Editing a nanobody against an AcrR family regulator from Eubacterium

The starting design is a nanobody that sits against helices of this DNA-binding transcriptional regulator. All structures and outcomes here are model predictions, unverified by experiment.

Target: MAYSKSEKKRAFILTQAREVFMKKGYSRVTMKDIVTACGISRGGLYLYFNSTKELFLEVFRQEAVESQEAVMMALDQQEDPRDILVDYIKQHKASILGDTPTLTLATYEFFQENEEEQVIRRWQFDDMAEMLRELLSYGIGTGAFKEIDPAQWGRHLAHFLSGMCLTLPVLKMPEERIDEELALLLEPIFNS

Starting nanobody: QVQLQESGGGLVQAGGSLRLSCAVSGSLFSSILVGWYRQAPGKQREFVASILKEDYLDYRDSVKGRFTISRDNAKNTVYLQMNSLKPEDTAVYYCNARKLLSPPGLDYSEYWGQGTQVTVSS

Numbering runs sequentially along each chain, not by an antibody scheme. Nanobody L33, L52, Y56, L100, P104 and L106 cover a hydrophobic patch formed by target V119, I120 and W123. Around it, nanobody D58, R60 and R98 form salt bridges with target R122, E115 and E117, respectively. Edits are always to the nanobody, and the parent is the best design so far.

1. The verdict on Y56F with D58V is reduced predicted binding. In CDR2, Y56 hydrogen-bonds to target D126 and D58 pairs with target R122. The new side chains can do neither, and the mutant has no reliable pose. Either edit, or both, could be responsible.

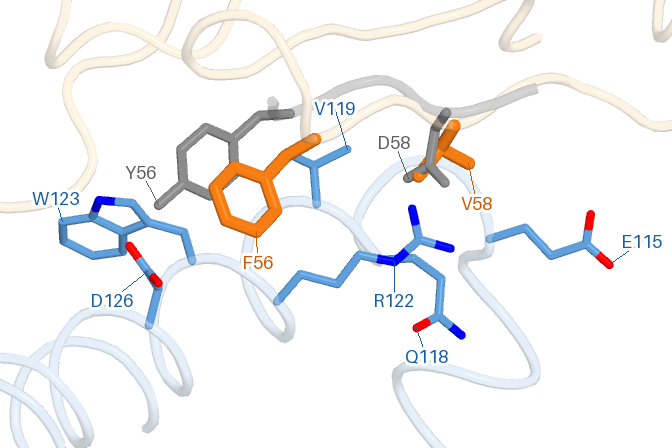
Y56F and D58V near target R122, W123 and D126, with old side chains gray, new ones orange and target residues blue. Throughout, dashed lines are the polar contacts of just the one model drawn; some don't hold up in repeat predictions, and the text doesn't count them.

2. Here's the deal with P103K plus L106H: the mutant is predicted to bind worse. These CDR3 positions rest on target V65 and I120 in the parent, and the mutant finds no convincing placement. Polar side chains plausibly suit those greasy surfaces poorly.

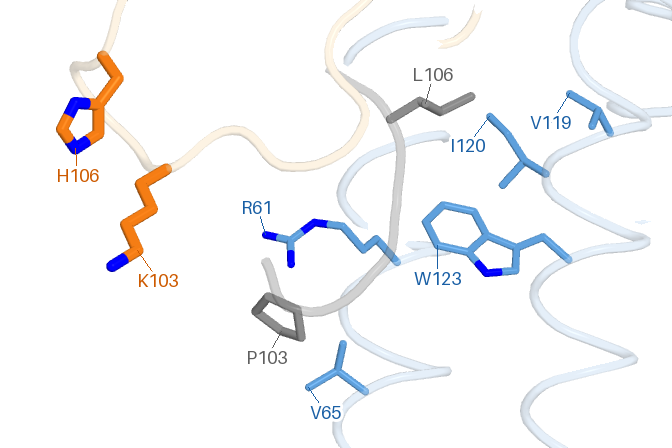
P103K and L106H, laid onto the parent's pose, near target V65 and I120.

3. Flagging S31R, Y56F and Y108F together: probably looser than the parent, by the model. S31 in CDR1 has no stable contact, while the tyrosines lie against the target, Y108 at target K53 and E54. Both lose their hydroxyls, but with three edits and an uncertain pose, the cause stays open.

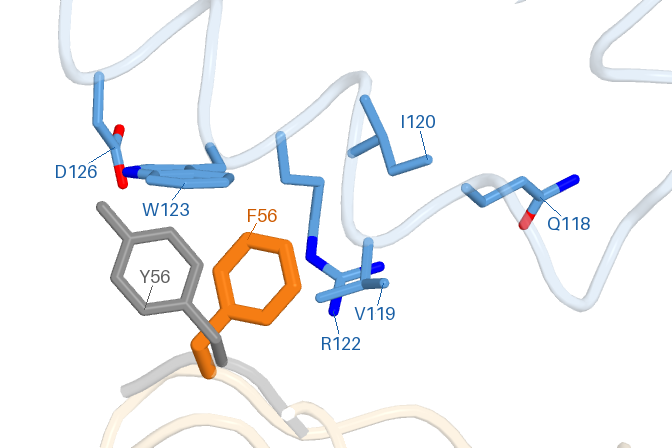
Y56F, laid onto the parent's pose, near target V119, W123 and D126.

4. When D58V and S109E are applied, predicted binding strengthens. V58 trades the salt bridge to target R122 for packing against target Q118 and V119, and nanobody Y108 gains a hydrogen bond to target S51. Position 109 in CDR3 makes no lasting contact either way. Valine plausibly extends the hydrophobic interface, though it isn't tested alone. Both edits carry forward.

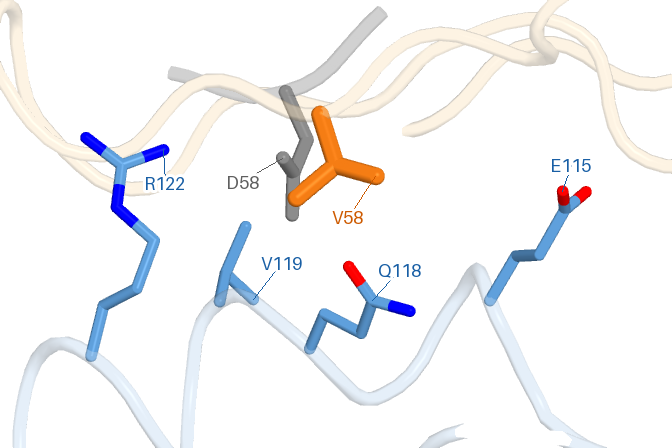
D58V near target Q118, V119 and R122.

5. All told, Y108F alone is predicted to bind far more weakly. It removes the hydroxyl that bonds to target S51, and no dependable pose remains. That bond may help anchor CDR3 in this parent.

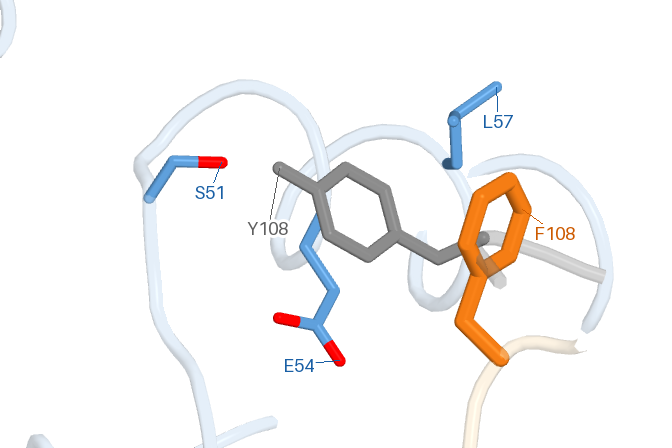
Y108F, laid onto the parent's pose, near target S51 and E54.

6. The verdict on Y56F with Y108F is sharply reduced predicted binding. The hydroxyls bonding to target D126 and S51 both go, and the pose is unresolved. Y108F already fares this badly alone, so we learn little about Y56F.

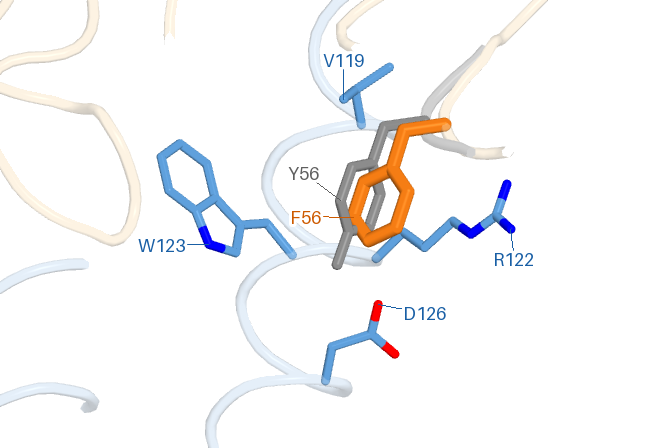
Y56F near target V119, R122, W123 and D126.

7. Here's the deal with S102D plus P103D: predicted binding is much worse. In the parent's CDR3, S102 grazes target R61 and P103 lies against target V65. The mutant doesn't settle anywhere. Placing charge against valine or losing proline's rigidity could be costly, and both would also apply to P103K.

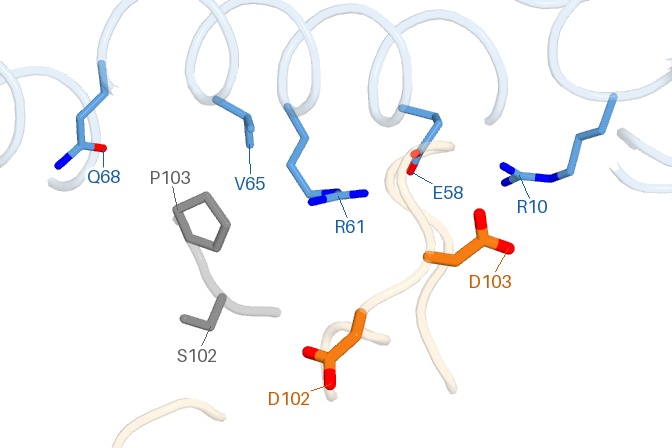
S102D and P103D, laid onto the parent's pose, near target R61 and V65.

8. Flagging S50D: predicted to be far looser than the parent. This CDR2 serine only brushes target E116 and V119. Aspartate puts negative charge beside an acid and a hydrophobic side chain, which may be why the model can't place the mutant reliably.

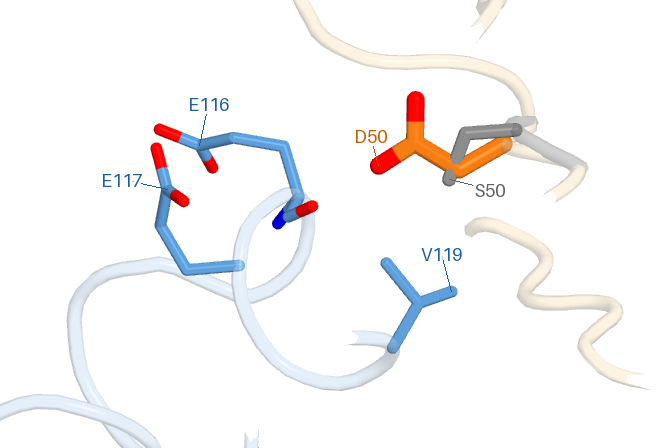
S50D, laid onto the parent's pose, near target E116, E117 and V119.

9. When D107R is applied, predicted binding strengthens greatly. D107 in CDR3 has no consistent partner, whereas arginine forms a salt bridge with target E58 and lies along target R61 despite their like charges. The pose shifts too. Nanobody L106 picks up target F60, V58 picks up target E115, and L52 and Y56 leave target W123. Y56 now hydrogen-bonds to the backbone of target V119 instead of to target D126. The gain likely reflects both the charge pair and the reseating. This becomes the parent.

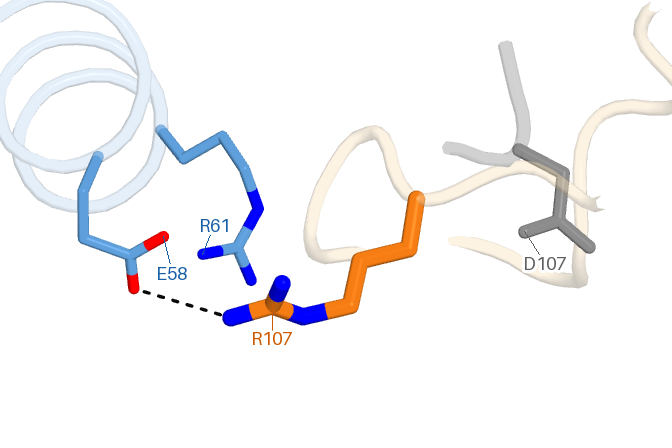
D107R near target E58 and R61, with the old nanobody laid onto the new pose.

10. All told, R107H is predicted to bind far more weakly, with no trustworthy pose. Histidine is shorter and mostly neutral, so it is a poor stand-in opposite target E58. Together with the aspartate result, this suggests the position needs reach and positive charge.

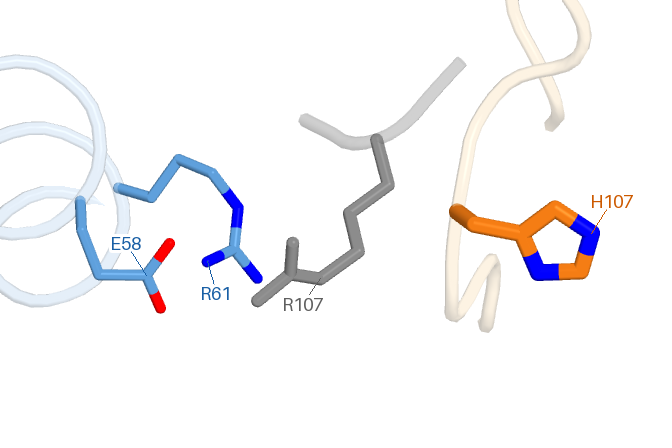
R107H, laid onto the parent's pose, near target E58 and R61.

11. The verdict on Y56F alone is improved predicted binding. The ring keeps its contacts with target Q118, V119 and R122 while giving up the backbone hydrogen bond, and nanobody V58 regains target Q118. The contacts don't fully explain the gain, but the hydroxyl seems dispensable here. The earlier Y56F mutants carried other edits and came before the pose shift. F56 carries forward.

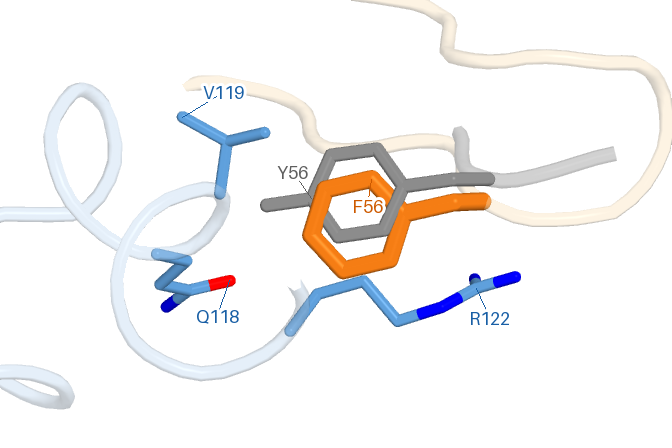
Y56F near target Q118, V119 and R122.

12. Here's the deal with S31R plus Y108F: the mutant is predicted to bind worse. R31 just skims target W123, where serine had no regular contact. Nanobody Y108 now sits on target I120 and W123, and phenylalanine keeps only W123. Nanobody L106 adds target A64, apparently without making up the loss.

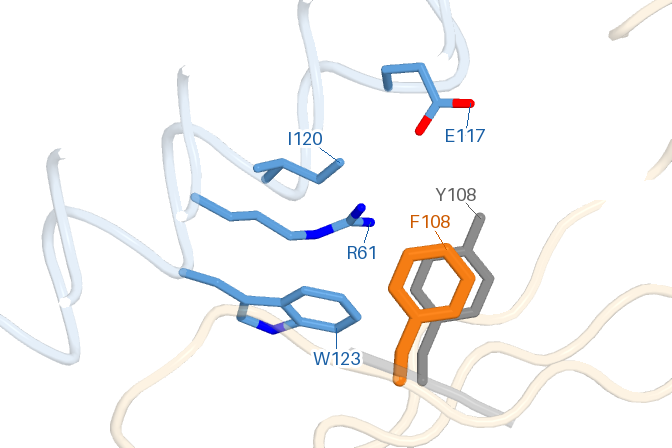
Y108F near target I120 and W123.

13. Flagging Y108F by itself: probably looser than the parent in the model. Position 108 again loses target I120, and so does nanobody L106, while gaining target A64. This edit is therefore enough to explain the previous result. Tyrosine is favored in both poses, here perhaps by keeping CDR3 seated on target I120.

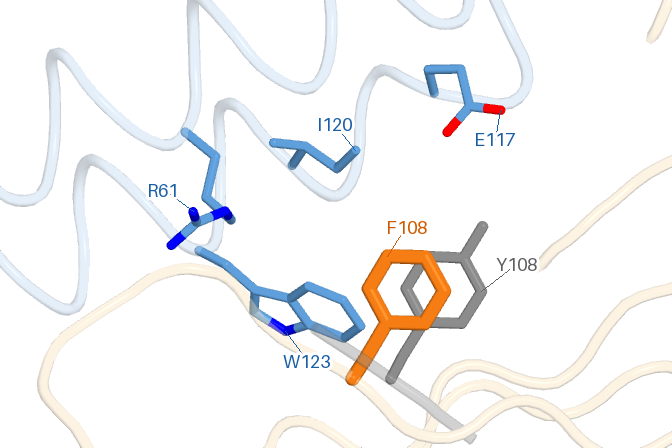
Y108F alone near target E117, I120 and W123.

14. When R98W is applied, predicted binding weakens greatly. This CDR3 arginine has paired with target E117 since the start. Tryptophan replaces its charge with a bulky ring, and no clear pose emerges. Either the lost salt bridge or crowding could account for that.

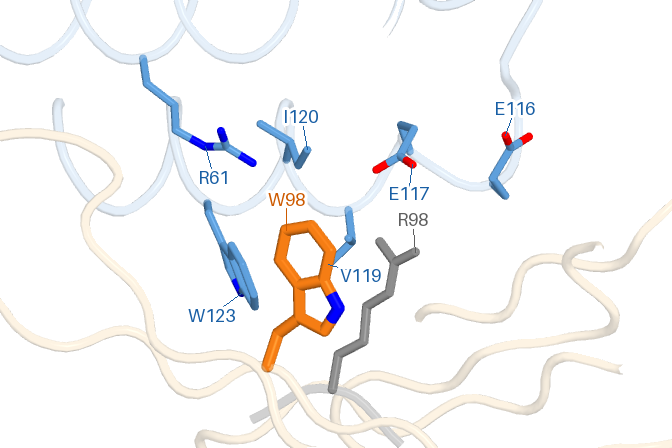
R98W near target E116, E117 and I120.

15. All told, the mutant with F29N, S31R and I32A is predicted to bind more strongly. None of the old CDR1 residues holds a contact, and neither N29 nor A32 does. R31, however, forms a salt bridge with target D127 and hydrogen bonds involving the backbone at target W123. Nanobody K53 also loses a like-charge approach to target R122, while V58 loses target Q118. R31 only skimmed the surface in mutant 12, so its new neighbors may help position it, and it can't take sole credit. All three edits carry forward.

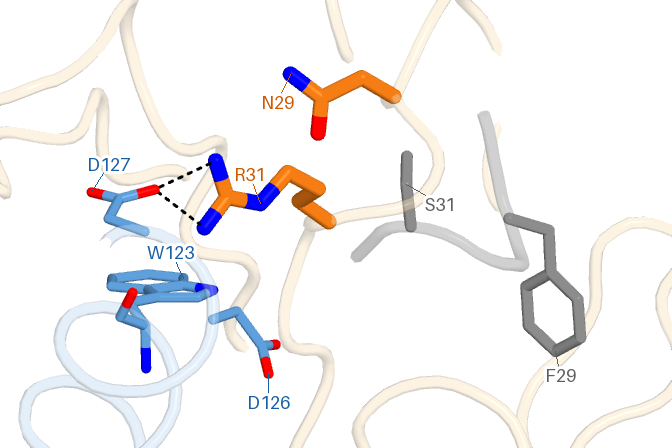
S31R and F29N, shown with target W123, D126 and D127.

The best design overall carries F29N, S31R, I32A, Y56F, D58V, D107R and S109E. It has a confidently modelled interface and is predicted to bind far better than the start.

Final nanobody: QVQLQESGGGLVQAGGSLRLSCAVSGSLNSRALVGWYRQAPGKQREFVASILKEDFLVYRDSVKGRFTISRDNAKNTVYLQMNSLKPEDTAVYYCNARKLLSPPGLRYEEYWGQGTQVTVSS

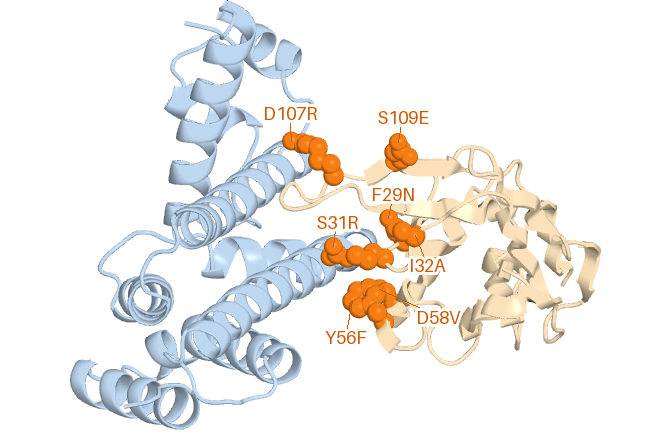
The final complex, with the target pale blue, the nanobody pale orange and side chains that differ from the start as orange spheres.

For this target, the predictions favor a hydrophobic center with matched charges around it. Nanobody L33 and F56 cover target V119, L100 and Y108 cover target W123, and L106 spans target F60, A64, I120 and W123. At the edges, they favor arginine at nanobody 98 and 107, facing target E117 and E58. R31 facing target D127 and valine at 58 also look useful, though each arrives with other edits, and nanobody D55 pairs with target R122.

The predictions argue against aspartate at nanobody 50, removing the hydroxyl of Y108, or using tryptophan at 98 or histidine at 107. Polar or charged replacements at 102, 103 and 106 also fare poorly, although they are only tested in pairs.